Mutating an antibody against a HigA2-like protein

The target is a bacterial HigA2-like helix-turn-helix domain-containing protein: MSEEQFELVQGSGNVYRDFGDVDADVRQAKALLAAEIIKVLEKEDLSTRDAQVRTGINHSEFVQIRRANLGRFTIDRLISILGSLNQQVEITITTYPRPTDSSPMAS

The starting antibody Fv, numbered sequentially along each chain, is: VH: DVKLVESGGGLVKLGGSLKLSCAASGFTISEYAMSWVRQTPEKRLELVATIIAIGGFTYHPDTMKGRFTISRDNAKNTLYLQMSSLKSEDTALYYCARADEDDPDLMDYWGQGTTLTVSS VL: DVVMTQTPLSLPVSLGDPASISCRSSQSLVDSNGDTYLHWYLQKPGQSPKLLIYKASNRFSGVPDKFSGSGSGTDFTLKISRVEAEDQGVYFCSQVYDDPITFGGGTKLEIK

Folding the sequences together gives this model.
Amino acid sequence: MSEEQFELVQGSGNVYRDFGDVDADVRQAKALLAAEIIKVLEKEDLSTRDAQVRTGINHSEFVQIRRANLGRFTIDRLISILGSLNQQVEITITTYPRPTDSSPMAS
Amino acid sequence: DVKLVESGGGLVKLGGSLKLSCAASGFTISEYAMSWVRQTPEKRLELVATIIAIGGFTYHPDTMKGRFTISRDNAKNTLYLQMSSLKSEDTALYYCARADEDDPDLMDYWGQGTTLTVSS
Amino acid sequence: DVVMTQTPLSLPVSLGDPASISCRSSQSLVDSNGDTYLHWYLQKPGQSPKLLIYKASNRFSGVPDKFSGSGSGTDFTLKISRVEAEDQGVYFCSQVYDDPITFGGGTKLEIK
Repeated sequence: MSEEQFELVQGSGNVYRDFGDVDADVRQAKALLAAEIIKVLEKEDLSTRDAQVRTGINHSEFVQIRRANLGRFTIDRLISILGSLNQQVEITITTYPRPTDSSPMAS
Repeated sequence: DVKLVESGGGLVKLGGSLKLSCAASGFTISEYAMSWVRQTPEKRLELVATIIAIGGFTYHPDTMKGRFTISRDNAKNTLYLQMSSLKSEDTALYYCARADEDDPDLMDYWGQGTTLTVSS
Repeated sequence: DVVMTQTPLSLPVSLGDPASISCRSSQSLVDSNGDTYLHWYLQKPGQSPKLLIYKASNRFSGVPDKFSGSGSGTDFTLKISRVEAEDQGVYFCSQVYDDPITFGGGTKLEIK
């Protein structure tokens, strides 16, 4: 399994771009951070209430993260939650020009 | 054009196994959270399982854990529910549901359902 | 599990009259940000359930404004300002605050 701590955006893997969503990159970043939180909970066999005890963060936030209900969360919040779970986050940013063909891009 | 068609239901004996299918069209199944929800003969609704778009993580209530497994085949655009160790309380109409694009807890498209009857 | 209790179980209503359906949860559904994790579904006769109200008070796309949701903490209400024949069916509340997602027992609304 890959040891990558965090992926920014994968073109074919970003489902939000397939919907033409103007916030696709932000939503993909949240999804990747949420996936890392879920992995920690599974690796350490933590219930959402165990996570609350460890972090002081209400268990309902972990429930929503496990379900990928991420609209209420910012990238900052998700990184902070990972930090509360004793995880170090490294972010690498790579940008490309948007494709100029017929793609229905917002902007 | 979103369409969900469940199949594979039927009559099964106590302790038996069955696999339900949900054929999706009009959208790509891997891009949405997908759920199985059952409706008992008493008309109560119960979540059975969810598979989310992110990483294909799955969620099962404790009462379903170990007996029911949600999965999907992206090439066939089809969702599955593998059921084993069936009990009489598993008799129900099983719906396939697609989540809202933004909120996987908001099930906005449902199929017609397929009926499972567990007999002694 | 969070227990969701709906009242009444059966609600006969005269055509054109308002209707009110109650849903009570065994624990608070409000998070620290003030968001409320309660949804309402309508299952019309012979159909599968359809989303009506999300997060206690927000109408889902295409839902007429005669439907309104309110409530806080553990007590929630769905109101229909003027009942029509097409509003008949079983109304379910659902909590998504805690695992597992649970549903109320349903309220059957009928024109009398």

Nothing here has been made or tested, and all structures and binding effects are computed predictions.

Our first mutant changes heavy phenylalanine 57 to tyrosine, light aspartate 31 to glutamate, light tyrosine 37 to phenylalanine and light valine 96 to glutamate. Heavy Phe57 rests against target Ala35, Ile38, Lys39 and Glu42. Light Asp31 and Tyr37 hold target Arg72, Tyr37 also touches Gln64, and the light Val96 backbone bonds to target Gln64 and Arg67. Will this mutant bind worse?

Result: Yes, it is predicted to, and no reliable pose emerges. Losing the light Tyr37 hydroxyl, which hydrogen-bonds to Arg72, is one possible cause. We keep the starting design.

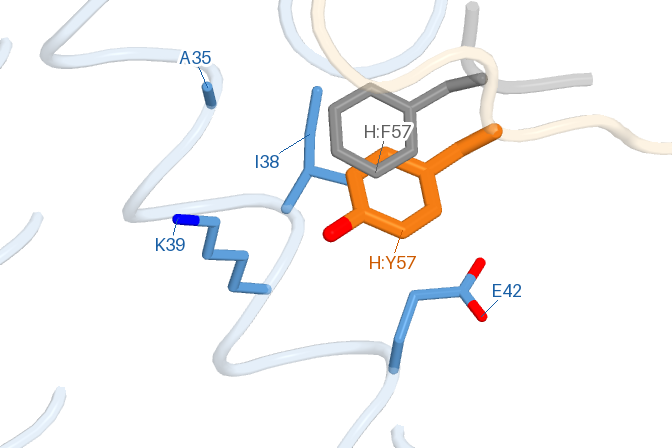
Heavy phenylalanine 57 to tyrosine beside target Ala35, Ile38, Lys39 and Glu42, with the old side chain gray, the new one orange and the target blue. Each close-up shows one of several predicted models, with close polar atoms joined by dashes; the text goes by what most predictions agree on, which may be fewer bonds.

Heavy Pro104 lies against target Ala68 and Asn69, while light Tyr97 hydrogen-bonds to target Asn58 and touches Ser60. What do heavy proline 104 to tyrosine and light tyrosine 97 to asparagine do to binding?

Result: They impair predicted binding and leave the pose uncertain. A large ring may fit poorly where compact proline meets the target loop, though either mutation could be responsible.

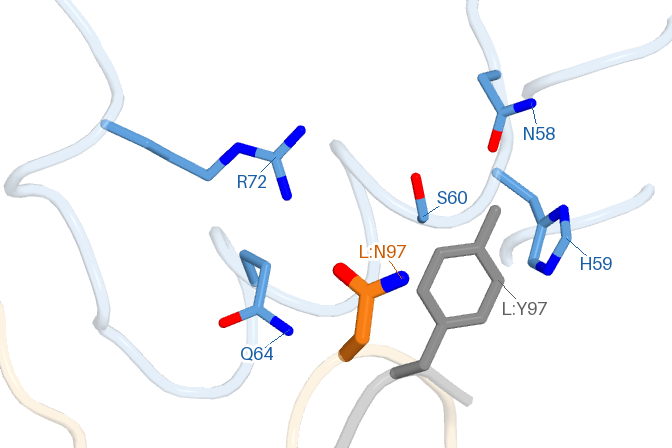
Light tyrosine 97 to asparagine, with target Asn58, Ser60 and Gln64.

Heavy Asp105 hydrogen-bonds to target Asn69, and light Tyr97 still reaches target Asn58 and Ser60. Are heavy aspartate 105 to lysine and light tyrosine 97 to isoleucine harmful or helpful to the complex?

Result: Very harmful in the prediction, with no dependable pose. Lysine may bring unwelcome positive charge to an arginine-rich surface.

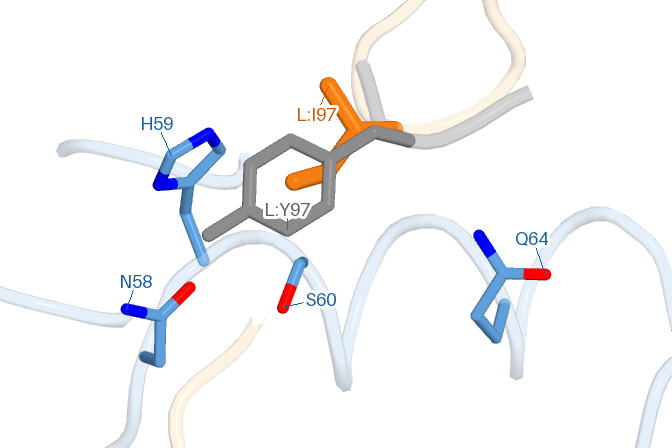
Light tyrosine 97 to isoleucine, with target Asn58, His59 and Ser60.

Heavy Tyr59 only grazes target Arg67, and light Val96 binds target Gln64 and Arg67 through its backbone. What happens to binding with heavy tyrosine 59 to phenylalanine and light valine 96 to alanine?

Result: It is predicted to go up, making this the best design so far. Light Ala96 keeps both backbone bonds, which need no particular side chain, and heavy Phe59 brushes target Arg66. Such similar contacts do not explain the gain.

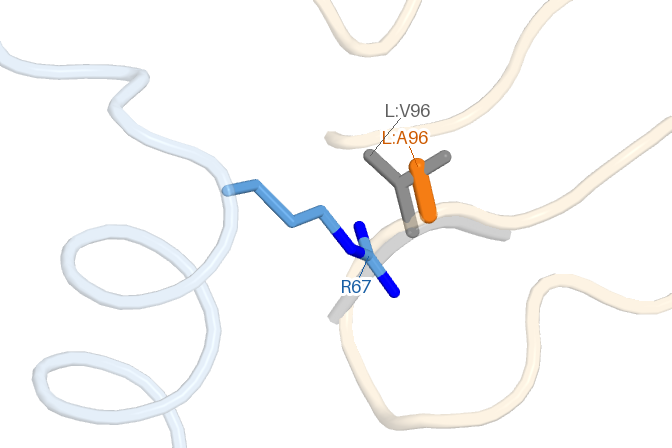
Light valine 96 to alanine, beside target Arg67.

Heavy Ser30 has no lasting contact, whereas light Asp99 touches target Val63 and forms salt bridges with Arg66 and Arg67. Is complex formation favoured or disfavoured by heavy serine 30 to arginine and light aspartate 99 to tyrosine?

Result: Strongly disfavoured in the model, which cannot place the antibody reliably. The likelier cause is removing an acid that serves two target arginines.

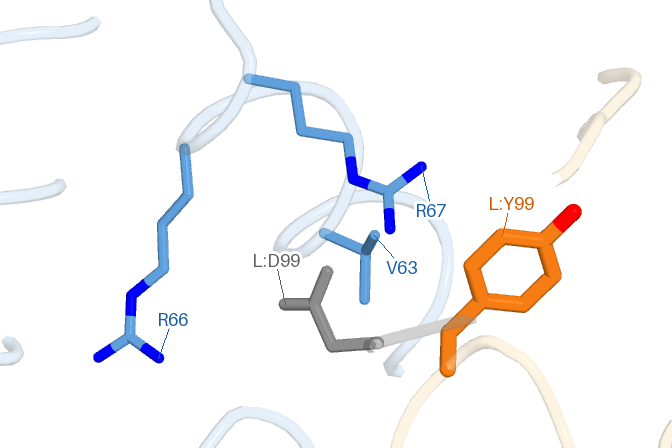
Light aspartate 99 to tyrosine, with target Val63, Arg66 and Arg67.

Now take heavy glutamate 31 to aspartate, heavy glycine 56 to alanine, heavy phenylalanine 57 to tyrosine and light aspartate 98 to serine. Heavy Glu31 touches target Phe19, heavy Gly56 skims target Glu4, and heavy Phe57 covers the target helix around Ile38. Light Asp98 pairs with target Arg49 and hydrogen-bonds to His59 and, by its backbone, Arg67. Could these mutations weaken the interaction?

Result: Yes, a large weakening is expected, and the pose is unresolved. Serine cannot replace the charge facing Arg49, though the other mutations may contribute.

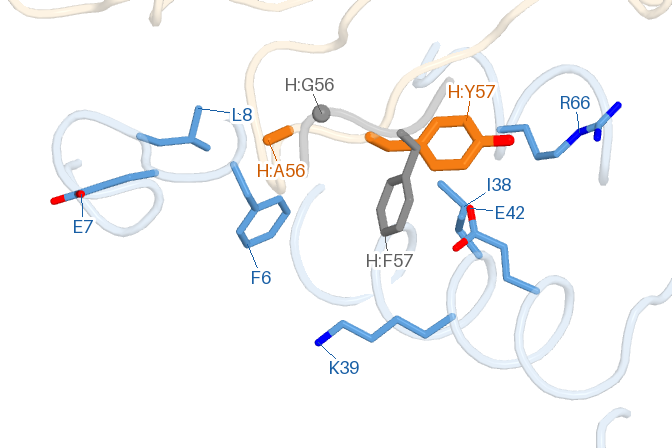
Heavy glycine 56 to alanine and phenylalanine 57 to tyrosine, with target residues including Phe6, Ile38, Lys39 and Glu42.

Light Asn33 and Asp35 both sit just within reach of target Arg72. Is a mutant with light asparagine 33 to aspartate and light aspartate 35 to asparagine going to bind worse?

Result: No, it is predicted to bind better and becomes the best design so far. Light Asp33 lies against Arg72 in a salt bridge, light Asn35 makes no lasting contact, and light Asp31 gains a hydrogen bond to target Ser60. The loop's net charge is unchanged, so better placement of the charge probably accounts for the gain.

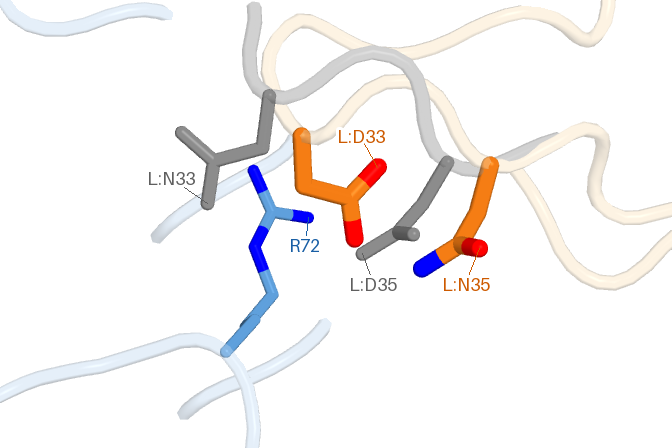
Light asparagine 33 to aspartate and aspartate 35 to asparagine, around target Arg72.

Heavy Asp103 hydrogen-bonds to target Asn69, and light Asp31 engages target Ser60 and Arg72. How do heavy aspartate 103 to tryptophan and light aspartate 31 to proline affect binding?

Result: They severely impair modelled binding. Heavy Trp103 merely brushes Asn69, and light Pro31 hardly reaches Ser60. Heavy Asp105 also loses a salt bridge to target Arg67, and light Ser32 a hydrogen bond to Arg72. Proline lacks the acid group and may reshape the loop around that arginine.

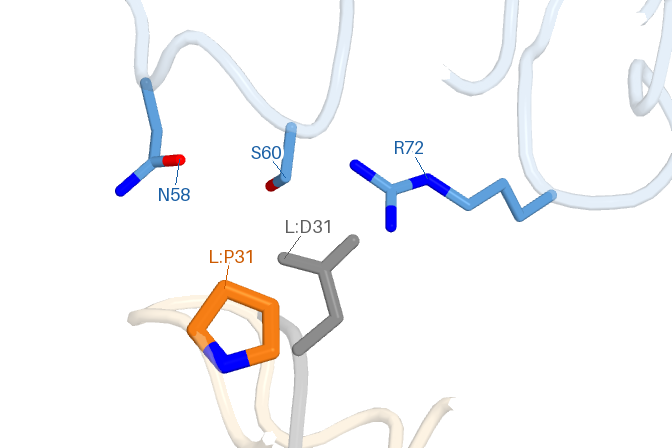
Light aspartate 31 to proline, with target Asn58, Ser60 and Arg72.

Heavy Phe59 grazes target Arg66, and light Asp33 pairs with target Arg72. Would heavy phenylalanine 59 to aspartate and light aspartate 33 to histidine help or harm the complex?

Result: They are predicted to harm it greatly, and no trustworthy pose is found. Histidine cannot supply the negative charge for Arg72, and heavy position 59 may also need its ring.

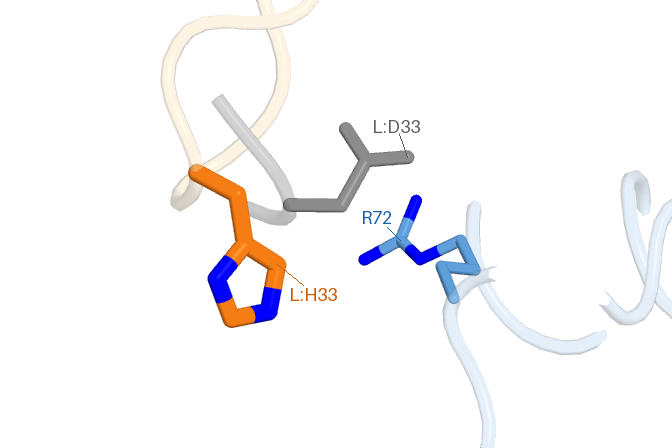
Light aspartate 33 to histidine, beside target Arg72.

Consider heavy phenylalanine 59 to tyrosine, heavy aspartate 105 to asparagine, heavy leucine 106 to tyrosine and light tyrosine 97 to leucine. Heavy Phe59 skims target Arg66, heavy Asp105 pairs with target Arg67, heavy Leu106 has no regular partner, and light Tyr97 touches target Ser60. Where does binding go?

Result: Up, by prediction, and this becomes the best design so far. Heavy Asn105 hydrogen-bonds to target Gln64 and Arg67, while light Leu97 keeps Ser60 and adds a backbone bond to Gln64. Heavy Tyr59 and Tyr106 contribute little or no contact, and heavy Asp103 loses its bond to target Asn69. An amide both donates and accepts hydrogen bonds, which may suit this spot, but no single mutation can take the credit.

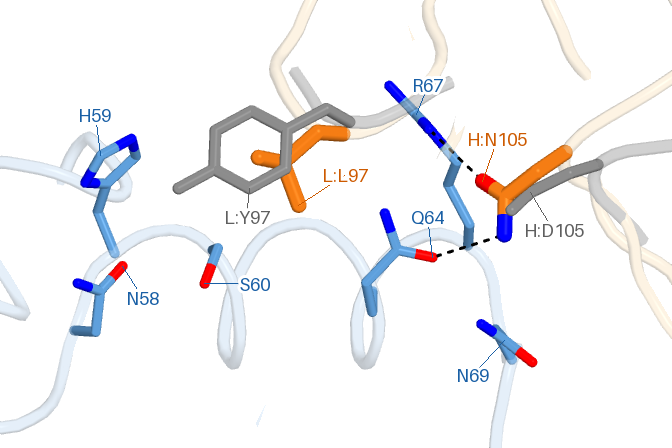
Light tyrosine 97 to leucine and heavy aspartate 105 to asparagine, with target Ser60, Gln64, Arg67 and Asn69.

Heavy Phe57 still covers target Ala35, Ile38, Lys39 and Glu42, and heavy Pro104 nestles against target Arg67, Ala68 and Asn69. Do heavy phenylalanine 57 to valine and heavy proline 104 to tryptophan favour or disfavour the complex?

Result: They strongly disfavour it in the prediction, leaving no convincing pose. Valine may be too small to span the helix, and tryptophan, like tyrosine earlier, too bulky for the loop.

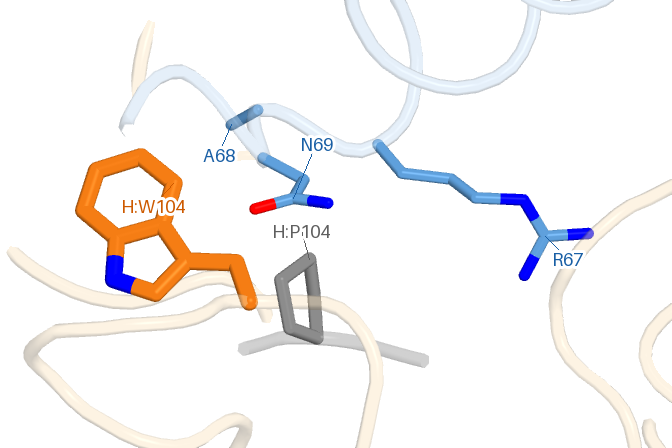
Heavy proline 104 to tryptophan, with target Arg67, Ala68 and Asn69.

Next come heavy tyrosine 106 to leucine, light alanine 96 to aspartate, light leucine 97 to valine and light aspartate 99 to serine. Heavy Tyr106 has no stable contact. Light Ala96 bonds to target Gln64 and Arg67, light Leu97 meets target Ser60 and Gln64, and light Asp99 holds target Val63, Arg66 and Arg67. Could the interaction weaken?

Result: Yes, sharply in the model, with no secure pose. Light position 99 again loses its acid, and light position 96 again gains one where the backbone does the binding; either may be costly.

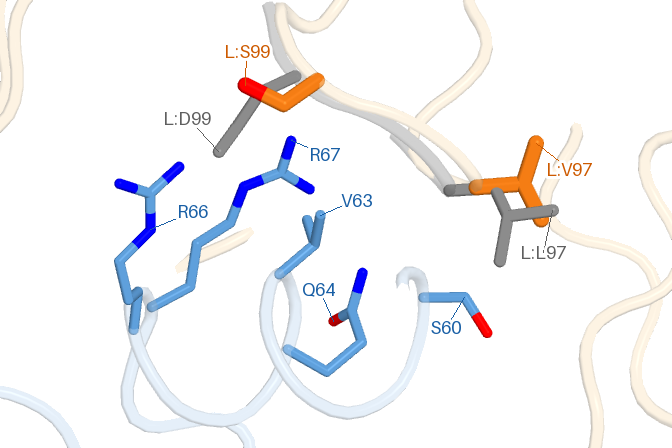
Light aspartate 99 to serine and leucine 97 to valine, laid onto the earlier design's pose beside target Ser60, Val63, Gln64, Arg66 and Arg67.

Try heavy methionine 34 to threonine, heavy asparagine 105 to aspartate, light tyrosine 37 to phenylalanine and light leucine 97 to tyrosine. Heavy Met34 has no steady partner. The other three all meet target Gln64, with heavy Asn105 also reaching Arg67, light Tyr37 Arg72, and light Leu97 Ser60. Will this mutant bind worse?

Result: Yes, far worse by prediction. Heavy Thr34 stays out of contact, and heavy Asp105 binds target Arg67 and Asn69. Light Phe37 keeps only Gln64, and light Tyr97 only Ser60. Contacts from heavy Pro104 to target Ala68, light Asp31 to Ser60 and light Ala96 to Gln64 also vanish. Losing several hydrogen bonds to Gln64, and one to Arg72, plausibly explains the drop.

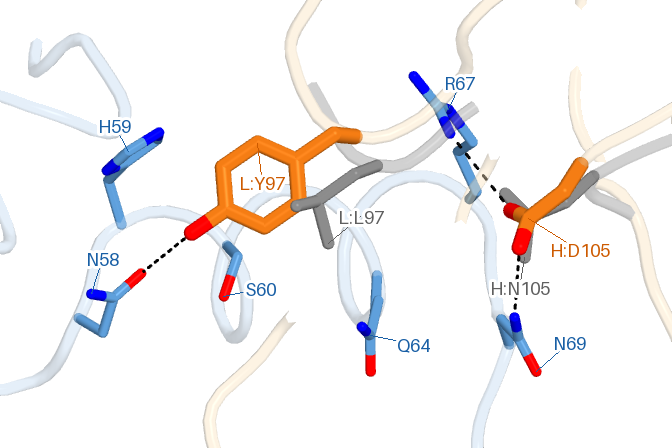
Light leucine 97 to tyrosine and heavy asparagine 105 to aspartate, with target Ser60, Gln64, Arg67 and Asn69.

Heavy Ile54 rests on target Ala31 and Ala68, near heavy Phe57 on the helix around target Ile38. What do heavy isoleucine 54 to methionine and heavy phenylalanine 57 to histidine do to binding?

Result: They impair computed binding. Heavy Met54 finds no lasting contact, heavy His57 only brushes target Ile38 and Glu42, and heavy Pro104 leaves Ala68. A flexible chain and a smaller, polar ring probably cover this largely nonpolar patch less well.

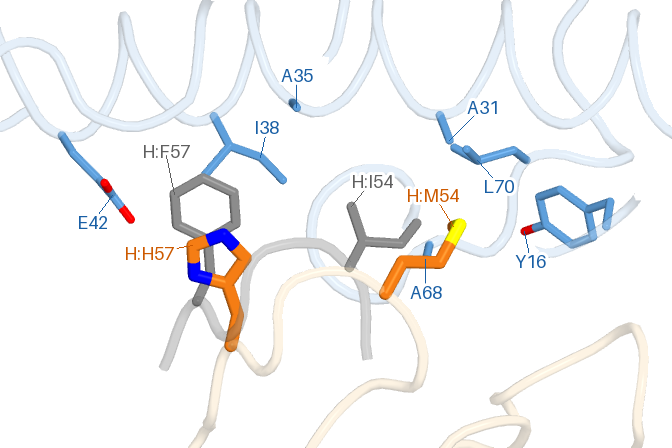
Heavy isoleucine 54 to methionine and phenylalanine 57 to histidine, with target Ala31, Ala35, Ile38, Glu42 and Ala68.

Take heavy aspartate 103 to asparagine, heavy asparagine 105 to aspartate, light aspartate 33 to asparagine and light leucine 97 to tyrosine. Heavy Asp103 grazes target Asn69, heavy Asn105 bonds to target Gln64 and Arg67, light Asp33 pairs with target Arg72, and light Leu97 meets target Ser60 and Gln64. Are these mutations harmful or helpful?

Result: Very harmful, the model predicts. Heavy Asn103 and Asp105 make only glancing contacts, and light Asn33 lets go of Arg72. Light Tyr97 reaches target Asn58, His59 and Ser60 but loses Gln64. Heavy Pro104 again leaves target Ala68, and light Asp31 and Ser32 lose their hydrogen bonds to Ser60 and Arg72. The looser hold on Gln64 and Arg72 is again the likely cause.

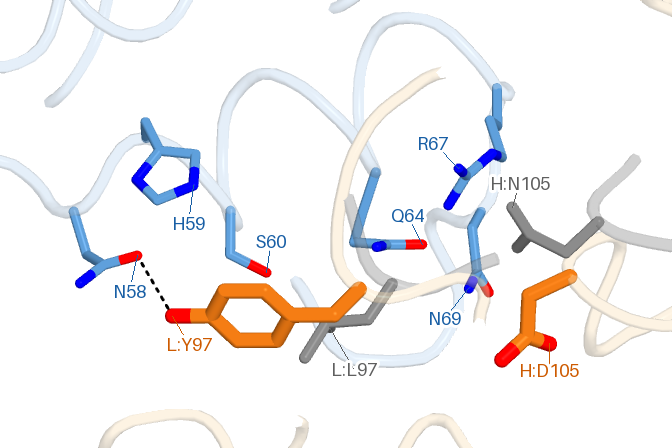
Light leucine 97 to tyrosine and heavy asparagine 105 to aspartate, with target Asn58, His59, Ser60, Gln64 and Arg67.

The best design overall carries heavy Asn105 and Tyr106 with light Asp33, Asn35, Ala96 and Leu97, and heavy position 59 is back to tyrosine. It is predicted to bind far better than the start, with moderate confidence in its interface.

Its sequence is: VH: DVKLVESGGGLVKLGGSLKLSCAASGFTISEYAMSWVRQTPEKRLELVATIIAIGGFTYHPDTMKGRFTISRDNAKNTLYLQMSSLKSEDTALYYCARADEDDPNYMDYWGQGTTLTVSS VL: DVVMTQTPLSLPVSLGDPASISCRSSQSLVDSDGNTYLHWYLQKPGQSPKLLIYKASNRFSGVPDKFSGSGSGTDFTLKISRVEAEDQGVYFCSQALDDPITFGGGTKLEIK

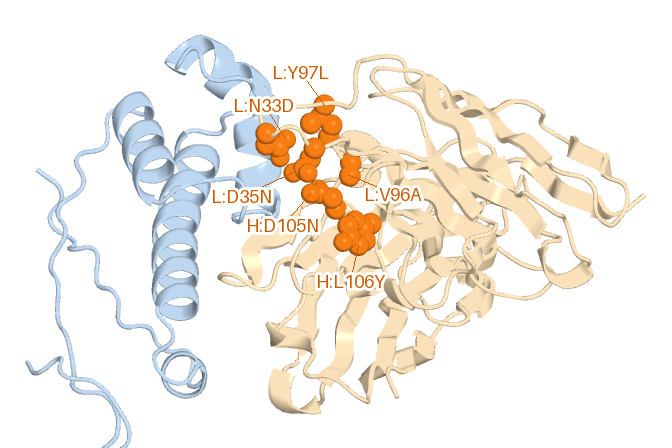
The final complex, with the target pale blue, the antibody pale orange and side chains that differ from the start as orange spheres.

What does this target want? The predictions favour well-placed acids for its arginines: light Asp31 and Asp33 for Arg72, supported by hydrogen bonds from light Ser32 and Tyr37, light Asp98 for Arg49, and light Asp99 for Arg66 and Arg67. Around target Gln64 they favour neutral hydrogen bonding, from the heavy Asn105 amide and the backbones of light Ala96 and Leu97. For packing they favour hydrophobic heavy Ile54 and Phe57 on the helix from target Ala31 to Glu42, compact heavy Pro104 on the target loop, and heavy Ile52 and light Ile101 against target Arg67.

With the caution that every mutant combines several mutations, the predictions argue against removing those acids or the light Tyr37 hydroxyl, placing an acid at light 96 or a lysine at heavy 105, putting large rings at heavy 104, and making heavy 57 smaller or more polar.